User: How can a nanobody grip a largely helical surface where greasy side chains lie among charged ones, so that covering the former risks stripping water from the latter? The target is a hydroxypyruvate isomerase family protein from Gammaproteobacteria.

Target sequence: MPKRLKSVELDEDTAWQTLVANIGWAAEKLADEGITLCLEAINARVDMPRFFLDTSGKVIALIEEIEADNLRLQYDIYHMQIMHGDLVRSMECLLPWIGYIQFTDNPGRHEPGTGEINFSNVFSAIDKMDYDGWVSAEYLPSGATAESLYWLPAQN

Starting nanobody: EVQLVESGGGLVQPGGSLRLSCTASGMTIGYLEMGWYRQAPGNQRELAATINKADRTKYADSVKGRFTISRDKNTVYLQMNSLKPEDTAVYYCHLLYIGLDDSLDDYWGQGTQVTVSS

The predicted pose of the binder on its target:
């Protein structure tokens, strides 16, 4: 019985070549305007089954193949917790490519404190990094919005 | 398969210089950083210098101003000037790689001995 991997690998090769071409074209057009294009990996295990670009490693490989100076990684802590974890080490190692950091908690994609991620330690680690980009909360409140704001850090 | 080929170690007098090189091969995608770590007998392996693909560098405080890391494509160099006896160690080439499954893998060379002795 032939393994399904061969047909999946062919689909992935087609998806890869399409991404390289489309993102390369977009990066070139945006570079003329001085605009950085951030690429986000989205988990394929919970939120986007069969989504191809589902890991930071695939994004880095794409950036390296395209060789555009204006491509960056958008690191979404929620998605990367689902796909791999190892959040702090990953952000430290990927820091040169990171243009934007997003966060919500897992499970549930709700505000920090509703799930498993130790955001106190994660935010402390990001503060110690030489990261000068944006960090943005994008979550579905688990209750009333005022109650979901208890996690706001004192670092402002 | 990632392979690291090192050269340039040896014996040198205090105040002398050495240049280490390391060439990475066997990767098609995904290396993040290369560098040099060192380990003296009885000690833990410690950072000496790293450089990433954006040419950002890091140095241990103990070597800053004396060591210079640089790269050309998949080869990393460590220029070591004003060498001191405390620089005596095995120097290991290091490569940080990210796989398509987000595994972060460390690859190490076999190490090259640097001995600074009067």
């Amino acid at each position: 019985m032939p393994k399904r991997l061969k047909s999946v690998e062919l689909d992935e090769d087609t998806a890869w070549q399409t991404l390289v071409a489309n993102i390369g074209w977009a990066a070139e057009k945006l570079a003329d305007e001085g605009i950085t294009l951030c690429l986000e990996a989205i988990n394929a295990r919970v939120d986007m089954p069969r989504f191809f670009l589902d890991t930071s490693g695939k994004v880095i490989a794409l950036i390296e193949e395209i060789e555009a100076d204006n491509l960056r990684l958008q690191y979404d802590i929620y998605h990367m917790q689902i796909m791999h974890g190892d959040l702090v080490r990953s952000m430290e190692c990927l820091l040169p490519w990171i243009g934007y950091i997003q966060f919500t908690d897992n499970p549930g994609r709700h505000e920090p404190g509703t799930g498993e991620i130790n955001f106190s330690n994660v935010f402390s680690a990001i503060d110690k990094m030489d990261y000068d980009g944006w960090v943005s909360a994008e979550y579905l409140p688990s209750g009333a919005t005022a109650e979901s704001l208890y996690w706001l850090p004192a670092q402002n | 398969e990632v392979q690291l080929v090192e050269s340039g170690g040896g014996l040198v007098q205090p105040g002398g210089s050495l240049r280490l090189s390391c060439t990475a091969s066997g990767m098609t995608i995904g290396y993040l950083e290369m560098g040099w770590y060192r380990q003296a007998p009885g000690n833990q392996r410690e950072l000496a210098a790293t450089i990433n693909k954006a040419d950002r560098t890091k140095y241990a405080d103990s070597v800053k101003g004396r060591f210079t890391i640089s790269r050309d494509k998949n080869t990393v160099y460590l220029q070591m000037n004003s060498l001191k006896p405390e620089d005596t160690a095995v120097y290991y080439c290091h490569l940080l790689y990210i796989g398509l499954d987000d595994s972060l893998d460390d690859y190490w060379g076999q190490g090259t001995q640097v001995t600074v002795s009067s």

Model: It needs to match nonpolar shapes while offering partners to the polar groups it buries. Each step mutates the incumbent, the best design so far, and is compared with it. All structures and changes in binding here are computational predictions, not observations. Residues are numbered sequentially along each chain, not by an antibody scheme.

User: What comes of Y to F at position 31 in CDR1, with I to L at position 98 in CDR3?

Model: Predicted affinity is lower, so the starting design stays. Binder residue 31 only grazes target W97 either way. Binder I98 rests against target G57, I60 and L94, whereas leucine keeps only G57, and binder L32 also loses target L94. Moving the side chain's branch point probably spoils the fit, though the mutations are not tested separately.

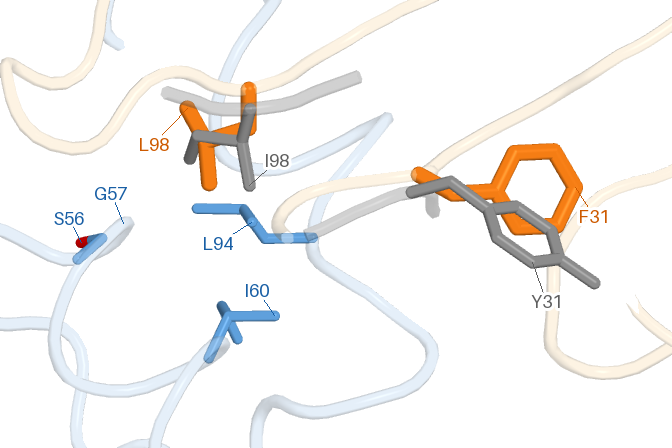
I to L at position 98 and Y to F at position 31, with old side chains gray, new ones orange, and target residues, including G57, I60 and L94, blue. In every panel, a dashed line is a polar contact in that particular model; the text counts only contacts that most of the models share.

User: And I to R at position 29 with Y to L at position 31, both in CDR1?

Model: Computed binding goes up, and this becomes the incumbent. Binder I29 lies against target A61, while arginine forms a salt bridge with target E65. Binder L31 stays peripheral, and the backbone of binder G30 gains a hydrogen bond to target E64. The loop seems better matched to this acidic patch, but either mutation could be responsible.

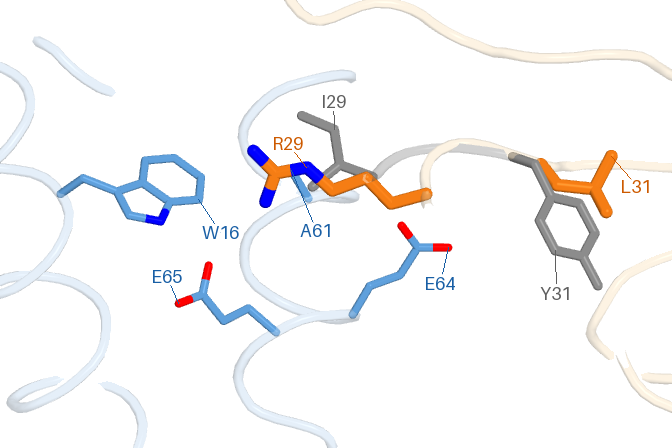
I to R at position 29 and Y to L at position 31, with target A61, E64 and E65.

User: What about G to Y at position 99 in CDR3?

Model: Predicted affinity is essentially unchanged, and glycine stays. Where glycine skims target G57, tyrosine leans on target R4. Binder L100 also reaches target L5, and binder D105 pairs with target R4. These added contacts bring no clear benefit, for reasons they do not reveal.

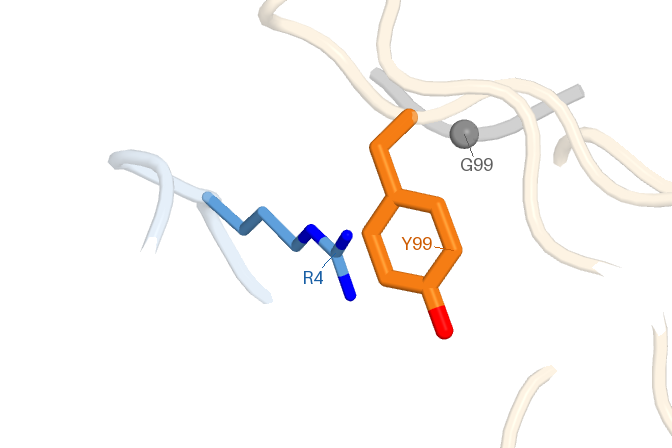
G to Y at position 99, with target R4.

User: How about K to I at position 53 in CDR2, plus L to W at position 100 in CDR3?

Model: The pair is expected to hurt and is dropped. Binder W100 keeps leucine's contact with target K58 and the backbone hydrogen bond to T55, adding target W16, F52 and A61. Binder I53 touches target P96 and W97 but cannot make lysine's salt bridge to target E64. Losing that charge pair may outweigh the wider packing.

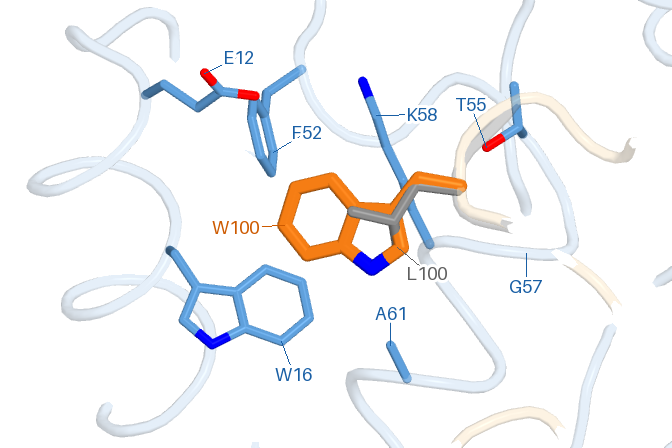
L to W at position 100, with target W16, F52, K58 and A61.

User: What follows from L to S at position 32 in CDR1 and Y to K at position 97 in CDR3?

Model: The predicted effect is positive, and both mutations join the incumbent. Binder S32 gives up leucine's contact with target L94 but still meets C93 and W97, and it hydrogen bonds to the target backbone at C93. Binder K97 just brushes C93, where tyrosine has no lasting contact.

Elsewhere, binder K53 gains target P96, while the salt bridges from binder R29 to target E65 and binder D106 to target R89 disappear. A small hydroxyl satisfying a backbone group plausibly repays those losses, although this step does not isolate serine.

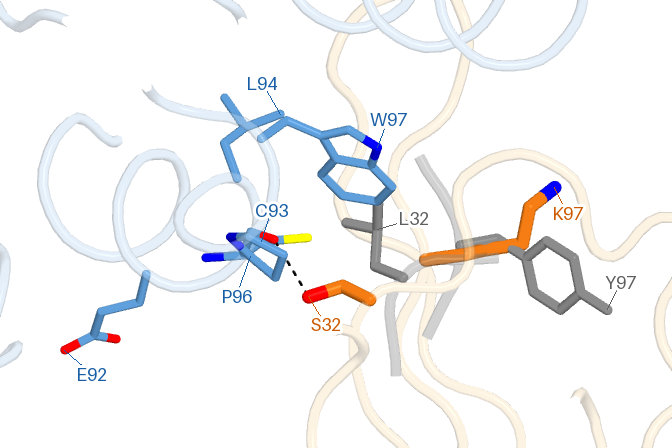
L to S at position 32 and Y to K at position 97, with target C93, L94 and W97.

User: What does D to F at position 102 in CDR3 do?

Model: Computed binding goes down sharply, so aspartate stays. Binder D102 nestles against target T55, S56 and H84, hydrogen bonding to the backbone of S56 and G57 and, through its own backbone, to H84. Target S56 and G57 begin a helix, where free amide groups typically welcome a carboxylate. Phenylalanine offers no such partner, which may be why this variant cannot be placed reliably on the target.

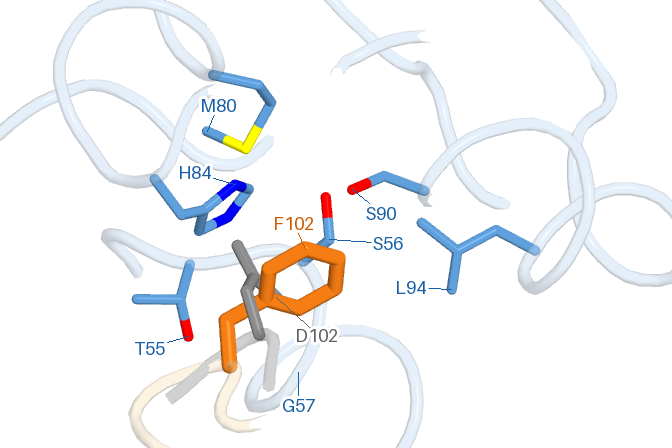
D to F at position 102, with target T55, S56, G57 and H84.

User: And D to Y at position 102 with L to W at position 104, also in CDR3?

Model: This design is far inferior by the score and is discarded. Its bound arrangement is too uncertain to read contacts from. It removes the carboxylate and enlarges binder L104, which sits against target R89, S90 and C93, so lost hydrogen bonds and crowding are both possible causes.

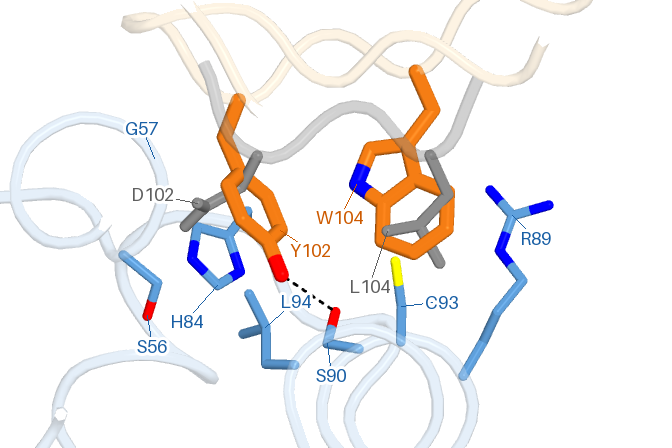
D to Y at position 102 and L to W at position 104, with target S56, H84, R89 and C93.

User: What about D to E at position 102 alone?

Model: Predicted affinity is lower, and the incumbent stands. Glutamate keeps the charge and still hydrogen bonds with target S56 and H84, but loses the bond to the G57 backbone and the packing on T55. Its extra methylene apparently misplaces the carboxylate, suggesting that length matters as well as charge.

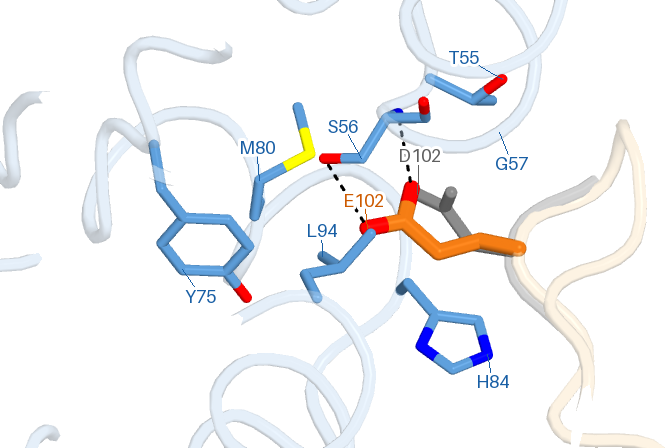
D to E at position 102, with target T55, S56, G57 and H84.

User: How does S to L at position 32 fare alongside L to N at position 104?

Model: The predicted effect is strongly negative, so neither is kept. Binder L32 still touches target C93 and W97 but lacks serine's hydrogen bond, and polar N104 lets go of target R89, S90 and C93. Binder N52 and L96 also lose target P96 and C93, respectively. Since earlier incumbents tolerate leucine at 32, position 104 may account for much of the drop.

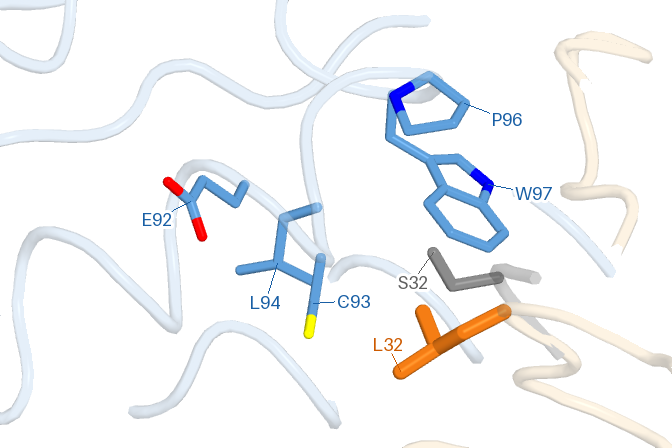
S to L at position 32, with target C93, P96 and W97.

User: And S to Y at position 32 with D to Q at position 102?

Model: Predicted affinity is much lower, and both are rejected. No dependable complex emerges. Tyrosine may be too large for serine's place beside target C93, while glutamine is longer than aspartate and brings no charge to the start of the target helix. Their effects cannot be separated here.

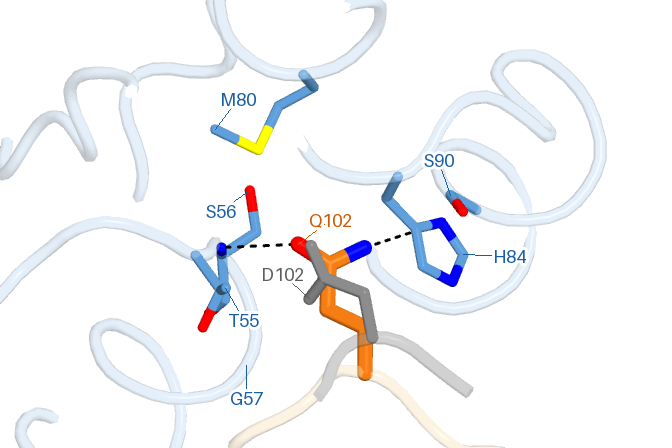
D to Q at position 102, with target S56, G57 and H84.

User: What happens with S to P at position 32 and G to L at position 99?

Model: Computed binding goes down, leaving the incumbent in place. Proline stays against target C93 and W97 without serine's hydrogen bond, and leucine, like glycine, hardly meets target G57. Binder R29, N52 and I98 lose target A61, P96 and G57, respectively. Adding proline and removing glycine both restrict the backbone, which could explain these wider losses.

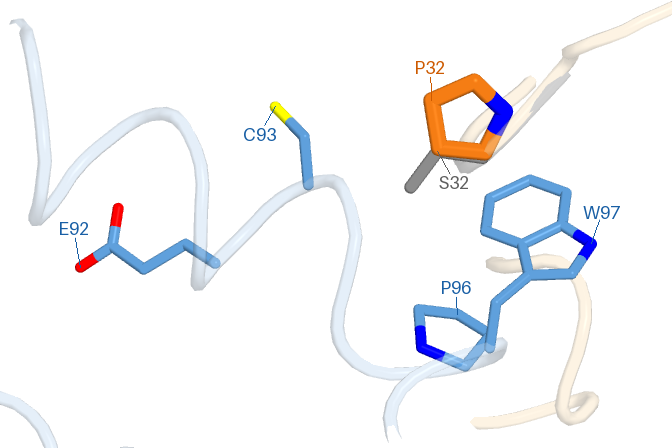
S to P at position 32, with target C93, P96 and W97.

User: What about R to W at position 29?

Model: Predicted affinity is higher, and W29 enters the incumbent. By this stage binder R29 has no salt bridge and simply rests on target A61. Tryptophan spreads across target G57, I60, A61 and E64, while binder I98 trades target G57 for C93 and W97. This mutation earns the credit alone, probably because small glycine and alanine residues leave room on the helix for a broad ring.

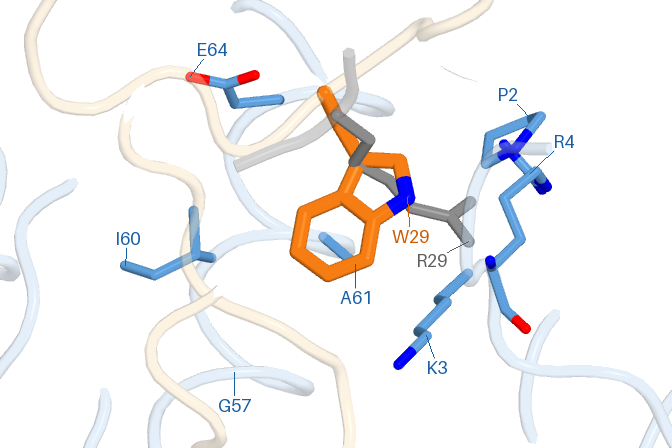
R to W at position 29, with target G57, I60, A61 and E64.

User: And K to Q at position 53 together with I to F at position 98?

Model: They are expected to hurt badly and are not carried forward. Binder Q53 loses lysine's salt bridge to target E64 and its contacts with P96 and W97. Binder F98 keeps target C93 and L94 but swaps I60 and W97 for S56 and S90. The nanobody shifts, and although its W29 and L31 find new interactions, its G30 and S32 lose their hydrogen bonds. The missing charge, the bulkier ring or both may unseat it.

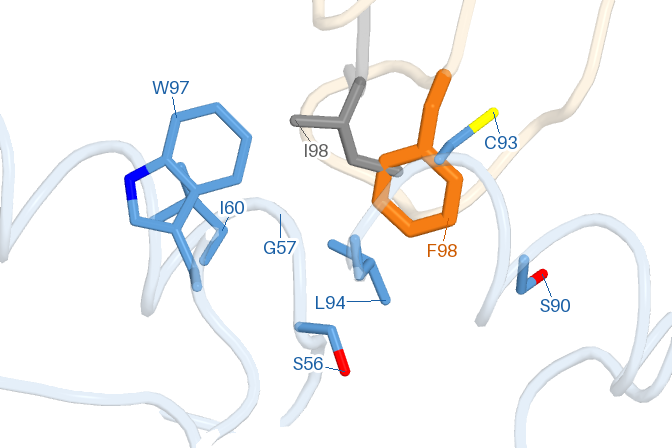
I to F at position 98, with target S56, S90, C93 and L94.

User: What of G to W at position 30 in CDR1 and L to S at position 96 in CDR3?

Model: Computed binding goes down steeply, so the incumbent holds. Binder W30 lies on target I60 and A61 instead of making glycine's backbone hydrogen bond to E64, and binder S96 loses leucine's contact with target C93. The nanobody sits differently, with its W29 pulled off target G57, I60 and A61. The neighboring tryptophans may be competing for the same surface.

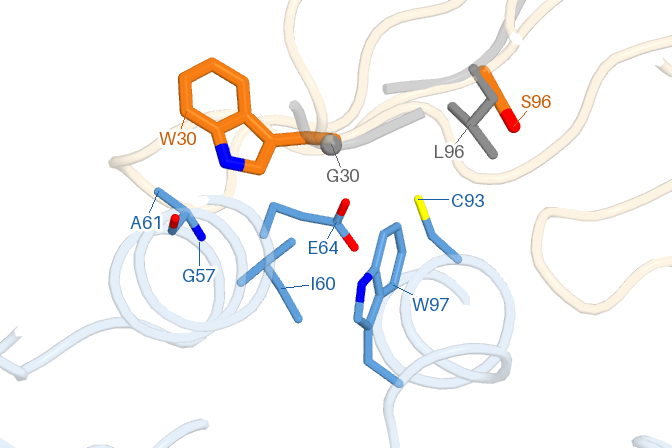
G to W at position 30 and L to S at position 96, with target I60, A61, E64 and C93.

User: How about L to Y at position 100 with L to D at position 104?

Model: By the score this is far inferior, and both leucines stay. The prediction gives no trustworthy placement. In the incumbent, binder L100 lies along target R4 and K58, and binder L104 along target R89, S90 and C93. Aspartate might seem a partner for R89, but that patch may prefer a nonpolar side chain. Tyrosine could also contribute to the loss.

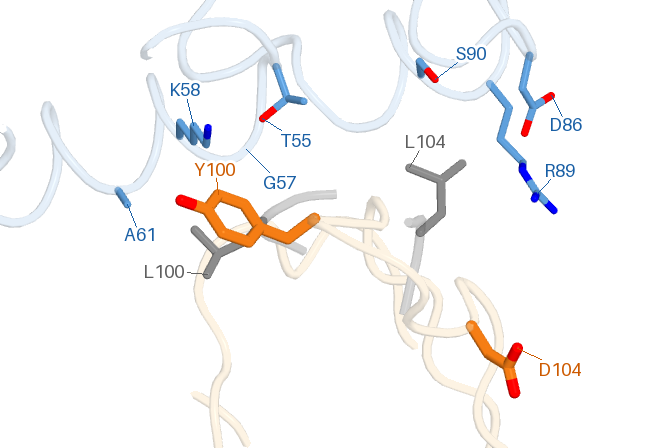
L to Y at position 100 and L to D at position 104, with target T55, K58, R89 and S90.

User: And G to N at position 30 with L to V at position 31?

Model: The predicted effect is negative, and neither is adopted. Binder N30 only skirts target I60 and W97, without the backbone hydrogen bond to E64, while residue 31 remains marginal. Binder D106 regains its salt bridge to target R89, but binder W29 and L104 lose target G57 and S90, respectively. Glycine may permit a loop shape that larger residues disturb.

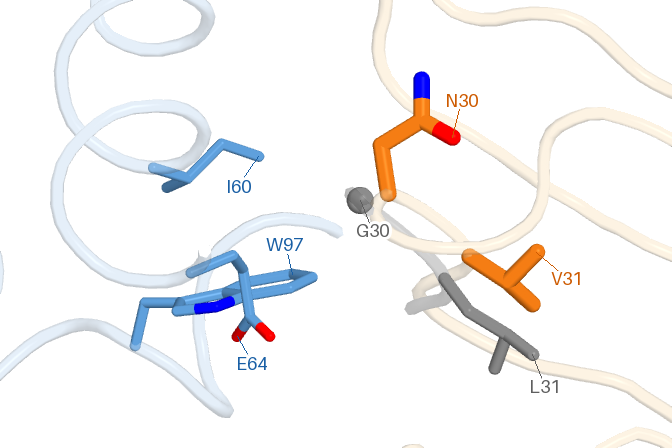
G to N at position 30 and L to V at position 31, with target I60, E64 and W97.

User: What about G to F at position 26 in CDR1 and R to K at position 56 in CDR2?

Model: Computed binding is about level, so the incumbent remains. Binder position 26 makes no persistent contact with either residue. Binder R56 rests on target D130 and hydrogen bonds to the backbone of M129 and D130, whereas lysine scarcely reaches D130. The contacts do not explain why this loss costs so little.

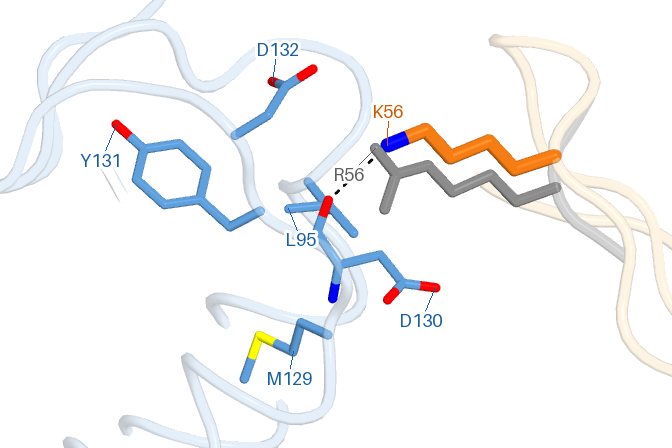
R to K at position 56, with target M129 and D130.

User: Which design is best overall?

Model: It is the incumbent that carries I to W at position 29, Y to L at position 31, L to S at position 32 and Y to K at position 97. Its predicted affinity is much higher than the starting design's, and its interface is modelled with confidence.

Final sequence: EVQLVESGGGLVQPGGSLRLSCTASGMTWGLSEMGWYRQAPGNQRELAATINKADRTKYADSVKGRFTISRDKNTVYLQMNSLKPEDTAVYYCHLLKIGLDDSLDDYWGQGTQVTVSS

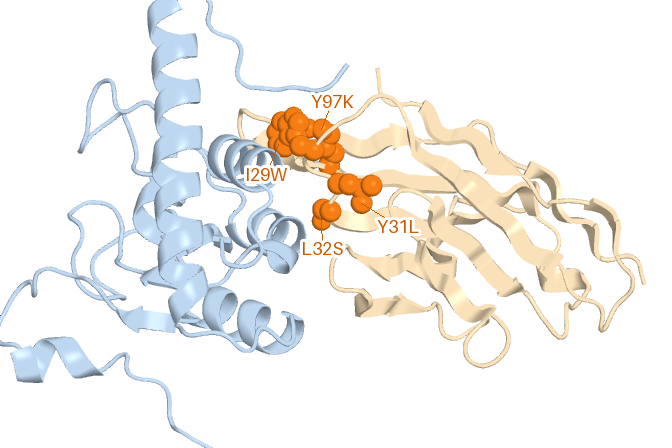
The whole final complex, with the target pale blue, the binder pale orange and side chains that differ from the start as orange spheres.

User: What does this target want from a binder?

Model: The predictions favor nonpolar packing combined with precisely placed polar groups. Single mutations give the clearest evidence: a short carboxylate at binder position 102 for the target backbone at S56 and G57, and a broad aromatic ring at binder position 29 for the target helix around I60 and A61.

Less directly, paired mutations support aliphatic binder residues L96, I98 and L104 around target C93, a small hydroxyl at binder position 32 for that cysteine's backbone, and flexible G30 and positive K53 on the binder facing target E64. Binder L100 is retained beside target K58, while binder positions 26 and 31 make little contact.

The predictions argue against lengthening or neutralizing binder D102, adding bulk at 30, reshaping I98, or making 96 or 104 polar. Extra contacts alone are not expected to help, especially when they displace this core.